The binder, a nanobody, covered a helical surface on a rhodanese-like domain-containing protein from Bacillota, where acidic side chains and an arginine flanked a hydrophobic patch. All structures and binding outcomes here were computational estimates, and none was measured.

Target sequence: MNYEVTIEQVLQLSNAIIIDIRSKYKYSLGHIPGAKHVLVDDLLDEPAEHLNYNDTYYLYCEYGAISNRVATTLSRLGYHTYSVKDGYYAYLEHESMI

Starting nanobody: QVQLVETGGGLVQAGGSLRLSCAASGRTIRHDSIAWFRQAPGTEREFVALITYRGSTDYADSVKGRFVISRDNDKNMAYLQMNSLKSEDTAIYYCGAILLPDSEDIYLPEGYDYWGQGTQVTVSS

Predicted complex (target, then binder):
């Protein structure tokens, strides 16, 4: 099962729930608009504190590899989680083309 | 992002013991799989032992029964207890880490995102 989406797909959604799993420092320097920050360890330790089964979440890291593993793991636990392909890097590239 | 530092290497006589430590910083490694690899001069980096993020362990045949890998997530540490050391155990030992691995690549050096600088173990007769 592919748990990956493109940045373009996410930006087309109204009311997408986006989670930035990078460091708090990187989040403070710039993040996808509207994204919430959740540390990867907090998300993995207590997913029910951050996620509910009825919502869909779009996770991103810097380049996509970590968020792909995290989204896949949480999906196997029954959550609706996807990884943004190429992460924050893809967002920055998308913004540079507009 | 995690930084790894190996300690505990040194010179030991054959039959002796050493305990290697892998200290992590930058973030917790409690959801990482951790492995020890070693490299002798003129060889490729070879698998020694692993402990998965779920706590399962595995060992290279050449060290099975002599080495024990463990972890202490509260201290952000992994360990390799090396007993009954032999001259062929002489090598630089490296610890590697990867968050939530999704393949069998954890037996290969390419399966790890982070590495320490290594610690030398020398076993003399």
């Amino acid at each position: 099962m592919n748990y990956e989406v493109t940045i373009e797909q996410v930006l087309q959604l109204s009311n997408a729930i986006i989670i930035d799993i990078r460091s708090k420092y990187k989040y403070s320097l710039g993040h996808i608009p509207g994204a919430k920050h959740v540390l990867v360890d907090d998300l993995l330790d207590e997913p029910a504190e951050h996620l509910n089964y009825n919502d869909t979440y779009y996770l991103y890291c810097e380049y996509g590899a970590i968020s792909n593993r995290v989204a896949t793991t949480l999906s196997r636990l029954g959550y609706h989680t996807y990884s943004v392909k190429d992460g924050y890097y893809a967002y920055l590239e998308h913004e540079s083309m507009i | 992002q995690v930084q790894l530092v190996e300690t505990g290497g040194g010179l030991v006589q054959a039959g002796g013991s050493l305990r290697l430590s892998c200290a992590a910083s930058g973030r917790t490694i409690r959801h990482d799989s951790i492995a020890w690899f070693r490299q002798a001069p003129g060889t490729e980096r070879e698998f020694v032992a692993l402990i998965t993020y779920r706590g399962s362990t595995d060992y290279a045949d050449s060290v099975k029964g002599r080495f024990v890998i463990s972890r202490d997530n509260d201290k952000n540490m992994a360990y390799l207890q090396m007993n009954s050391l032999k001259s062929e155990d002489t090598a630089i030992y490296y610890c590697g880490a990867i968050l939530l691995p999704d393949s069998e690549d954890i037996y290969l050096p390419e399966g790890y995102d982070y590495w320490g600088q290594g610690t030398q173990v020398t076993v003399s007769s």

Numbering ran sequentially along each chain, without an antibody scheme. At the start, the binder's CDR1 (T28, R30, H31) faced the target's D41, L44 and D45. Its CDR3 (I98, L99, L100, D102, D113) gathered around the target's R69, with L100 also reaching L44, V70 and T73. Each mutant was built on the best design so far and compared with it, and every edit was in the binder.

L99I, in CDR3, was predicted to benefit binding. The backbone hydrogen bond to the target's R69 remained, and isoleucine added packing against I66, perhaps because it branches closer to the backbone. The binder's D113 also reached the target's I66, and its R27 formed a salt bridge with D41. The edit was kept.

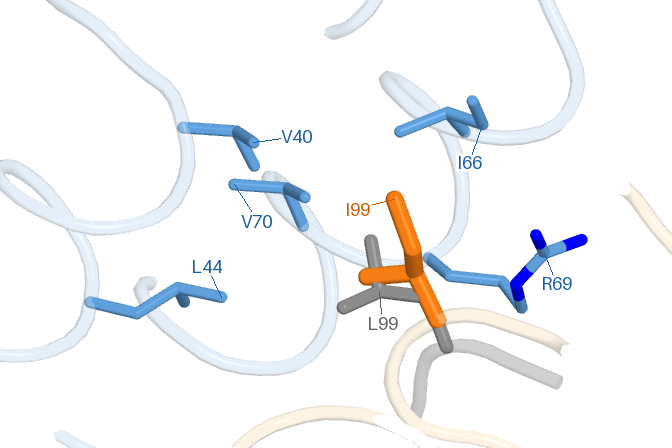
L99I with target V40, L44, I66, R69 and V70, showing the old side chain in gray, the new one in orange and target residues in blue. These views use one predicted model apiece and draw its polar contacts as dashes; the text goes by what most predictions agree on, which may be fewer bonds.

The modelled effect of G111N, also in CDR3, was favorable. Glycine had made no steady target contact and asparagine only grazed the target's R69, so contacts explained little of the gain. N111 was carried forward alongside I99.

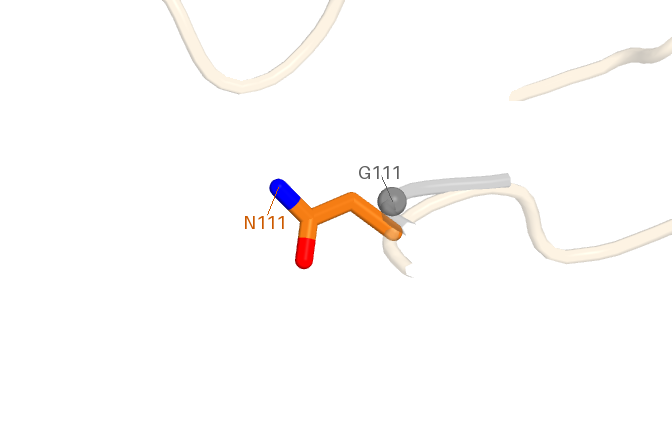
G111N, with no target residue close enough to be drawn.

With D113E, predicted binding moved downward. Both acids packed on the target's I66 and formed a salt bridge with R69. The longer, more flexible glutamate may have paid more to hold the same arrangement, and aspartate stayed.

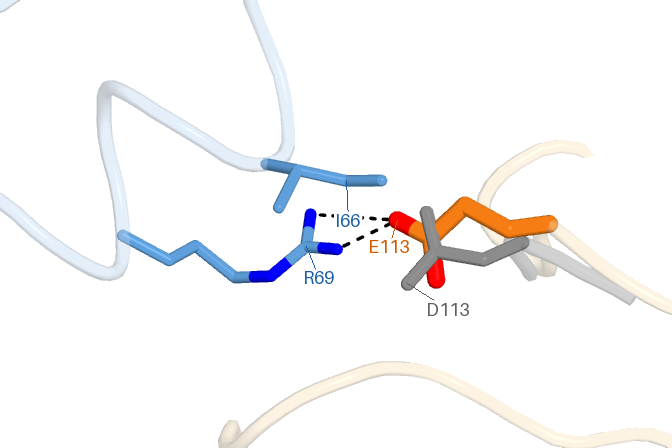
D113E with target I66 and R69.

The CDR1 mutant T28D was predicted to lower affinity sharply. Old and new side chains alike made only marginal contact with the target's D41. Placing one carboxylate near another probably introduced repulsion, and the edit was dropped.

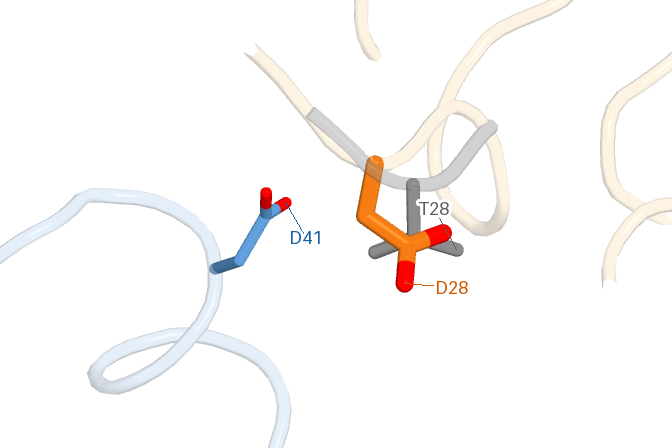
T28D with target D41.

The complex with I98L+P101D, both in CDR3, was predicted to be looser than with the best design so far. Leucine largely lost the packing that I98 had made on the target's R69, while aspartate packed there as proline had. The binder's H31 also lost packing on the target's D45. Neither edit could be blamed alone, and neither was kept.

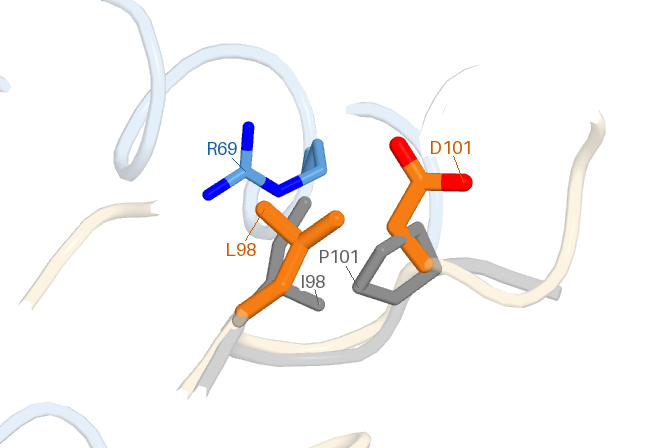
I98L+P101D with target R69.

T28K was inconsequential for predicted binding. Lysine, like threonine, only brushed the target's D41 and formed no salt bridge, while the binder's H31 lost its packing on D41. This position seemed to tolerate a positive charge without profiting from it, so threonine remained.

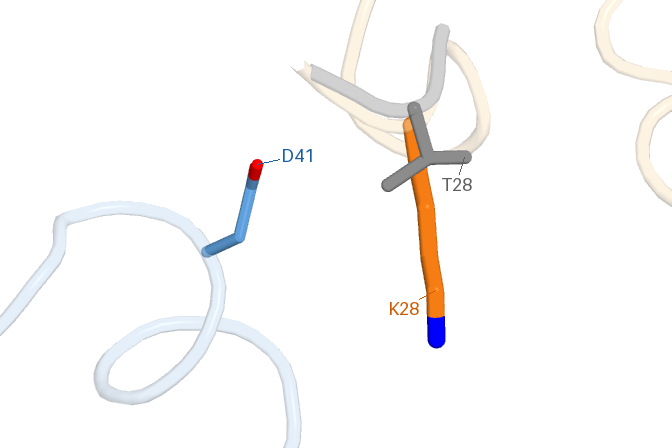
T28K with target D41.

The computed effect of N111D was strongly detrimental. The faint contact with the target's R69 disappeared, as did packing of the binder's H31 on D41. Binder residues R27, T28 and Y114 gained contacts with the target's V40, D41 and I66, respectively. These shifts did not readily explain so large a loss, and N111 was retained.

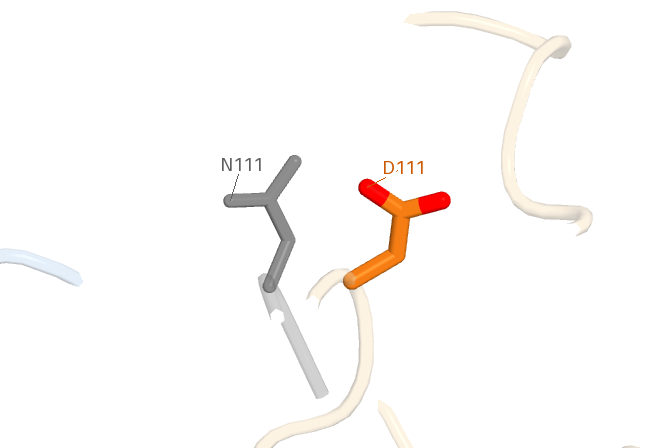
N111D, with no target residue near enough to be drawn.

After H31S, in CDR1, predicted binding fell steeply. Histidine had hydrogen-bonded to the target's D41 and D45 and packed against both and L44. With serine, the model could not place the binder reliably. Serine was probably too short to span these residues, and it was discarded.

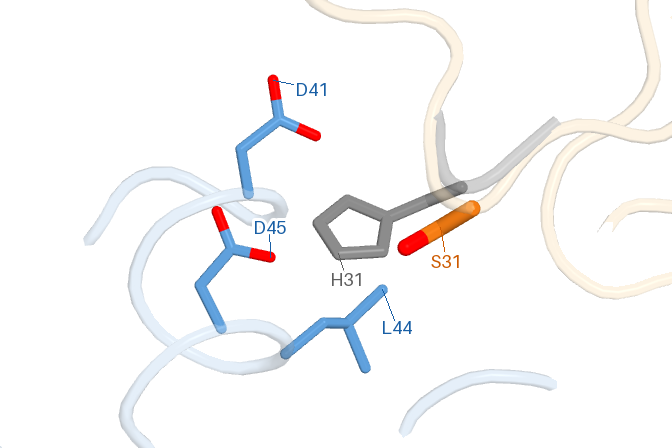
H31S with target D41, L44 and D45.

P101I came out as strongly affinity-lowering in the prediction. Isoleucine packed on the target's R69 as proline had, and the binder's R27 gained packing on V40. The contacts did not account for the loss, though a bulky, beta-branched residue may have disturbed the loop's shape. The edit was not kept.

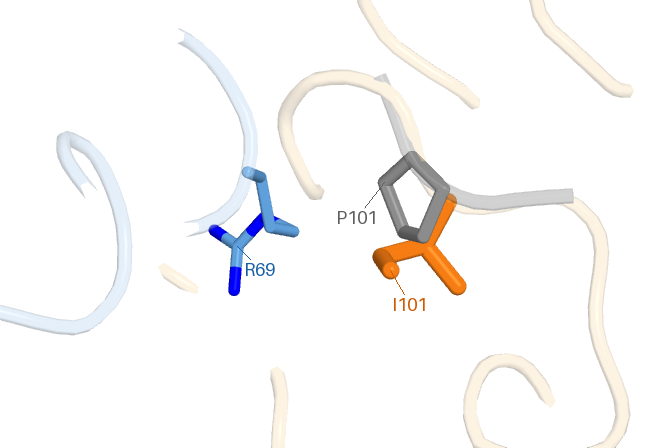
P101I with target R69.

The mutant L100A was expected to form a looser complex. Leucine had packed against the target's L44, R69, V70 and T73, whereas alanine reached only R69. A new salt bridge from the binder's D102 to the target's R76 apparently could not make up for uncovering the hydrophobic patch. Leucine stayed.

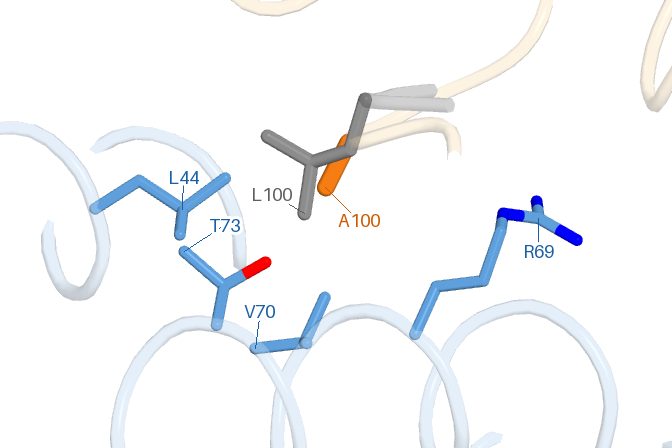
L100A with target L44, R69, V70 and T73.

H31F was predicted to be very harmful to binding. Phenylalanine still packed on the target's L44 and D45, but lost contact with D41 and could not hydrogen-bond to either acid. A ring without a polar group seemed insufficient here, and the edit was rejected.

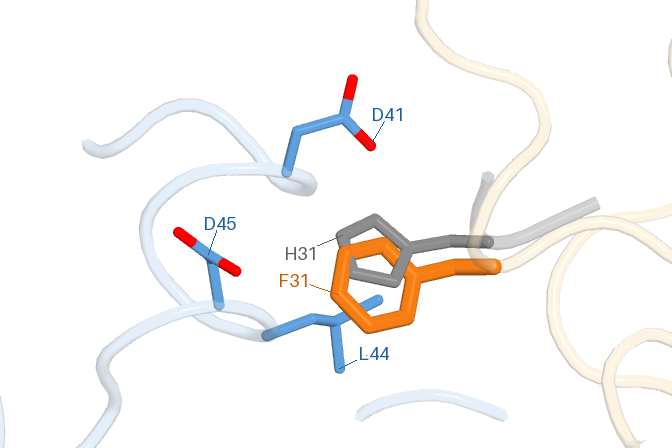
H31F with target D41, L44 and D45.

The modelled effect of H31R+I99E was severely detrimental. The pair replaced both the histidine facing the target's D41 and D45 and the isoleucine against I66, and no dependable pose emerged. The two effects could not be separated, and both edits were dropped.

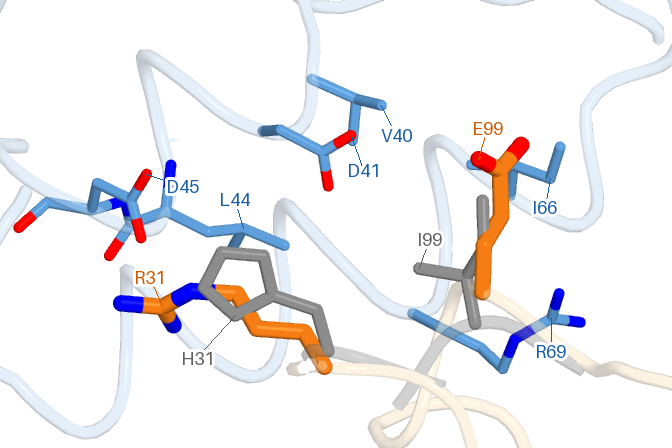
H31R+I99E laid onto the earlier design's pose, with target V40, D41, L44, D45, I66 and R69.

With I99Q, predicted binding dropped far below that of the best design so far. Isoleucine had packed on the target's I66 while its backbone bonded to R69, but glutamine left the binder's placement uncertain. A polar amide probably suited this hydrophobic spot poorly, so I99 remained.

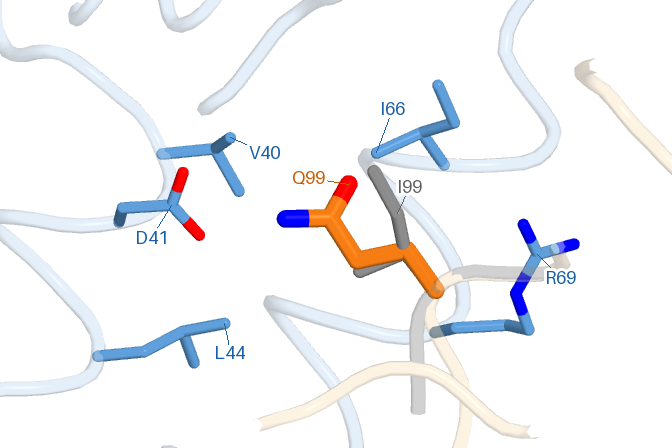
I99Q laid onto the earlier design's pose, with target V40, D41, L44, I66 and R69.

I99L+P101A was computed to lower affinity greatly. Leucine kept the backbone bond to the target's R69 but lost I66, mirroring the L99I result, and alanine gave up proline's packing on R69. The binder's H31 lost packing on the target's D45, while R27 gained some on D41. Each edit's share was unknown, and neither was kept.

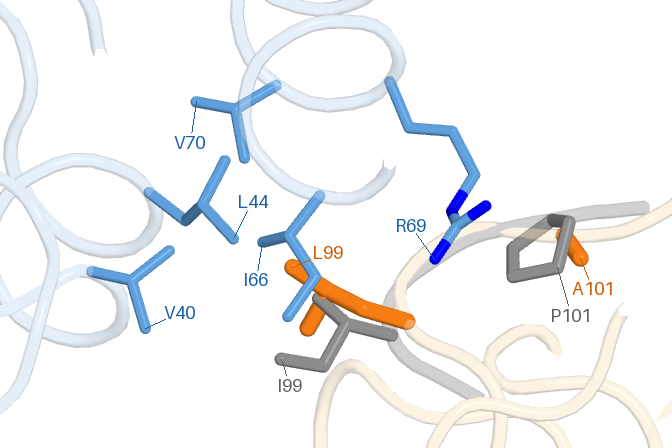
I99L+P101A with target V40, L44, I66, R69 and V70.

The complex with H31Y was predicted to be looser. Tyrosine packed on the target's L44 and D45 and hydrogen-bonded to D45, but missed D41. That bond may explain why it fared less badly than phenylalanine. Histidine was retained.

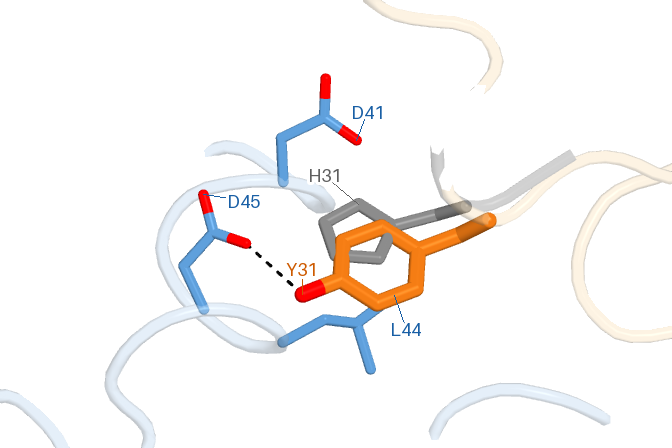
H31Y with target D41, L44 and D45.

P101G+I106T, both in CDR3, was predicted to benefit binding. Glycine lost proline's packing on the target's R69, and neither residue at binder position 106 made steady target contact. The gain was thus unexplained by contacts and could not be assigned to either edit, though a change in loop conformation was possible. Both were carried forward.

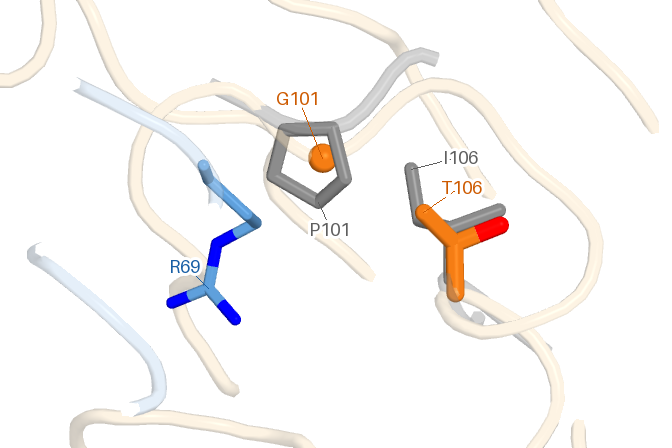
P101G+I106T with target R69.

The computed effect of I98V was detrimental. Valine still packed on the target's R69, and the binder's I99 gained a contact with V40. Together with the earlier mutant containing I98L, this suggested that isoleucine's size and shape fitted the arginine best. I98 stayed.

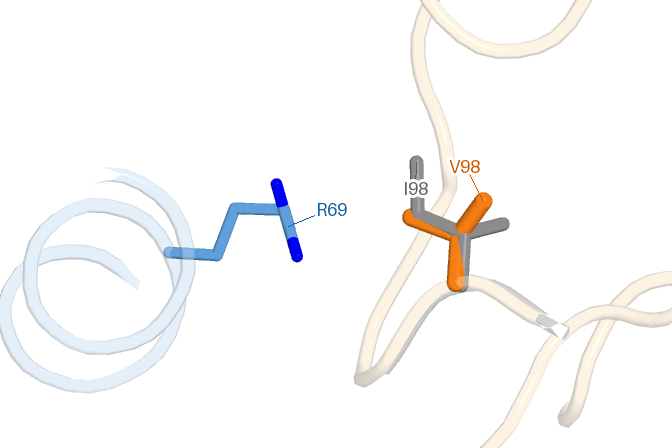
I98V with target R69.

The best design overall carried L99I+P101G+I106T+G111N. Its interface was modelled with confidence, and its predicted binding was far better than that of the starting nanobody.

Final nanobody: QVQLVETGGGLVQAGGSLRLSCAASGRTIRHDSIAWFRQAPGTEREFVALITYRGSTDYADSVKGRFVISRDNDKNMAYLQMNSLKSEDTAIYYCGAIILGDSEDTYLPENYDYWGQGTQVTVSS

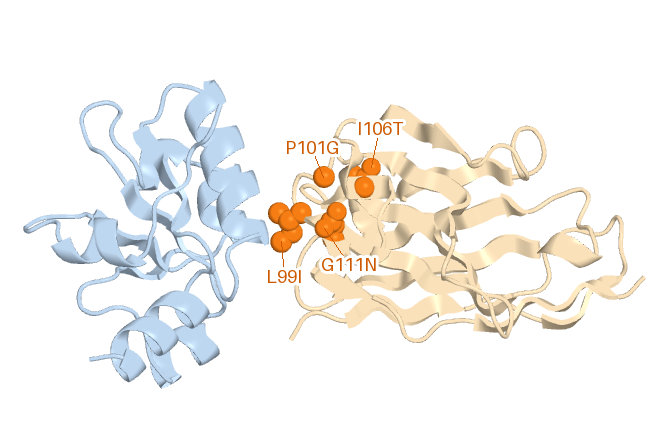
The whole final complex, with the target in pale blue, the binder in pale orange and side chains that differ from the start as orange spheres.

On the target's acidic side, the predictions favored histidine at binder position 31, a compact polar ring that in the final design packed on D41, L44 and D45 and hydrogen-bonded to D45. The binder's R27 and R30 formed salt bridges with the target's D41 and D45, respectively, although neither arginine was varied.

In CDR3, the predictions favored shaped hydrophobic side chains: I98 against the target's R69, I99 against I66 with a backbone bond to R69, and L100 across L44, R69, V70 and T73. The short acid D113 suited the salt bridge to the target's R69. Binder N111 and the G101 and T106 pair were favored without a clear contact to explain them.

The predictions argued against aspartate at binder position 28 or 111, serine or a larger aromatic at 31, glutamine at 99, isoleucine at 101, smaller side chains at 98 or 100, and a longer acid at 113.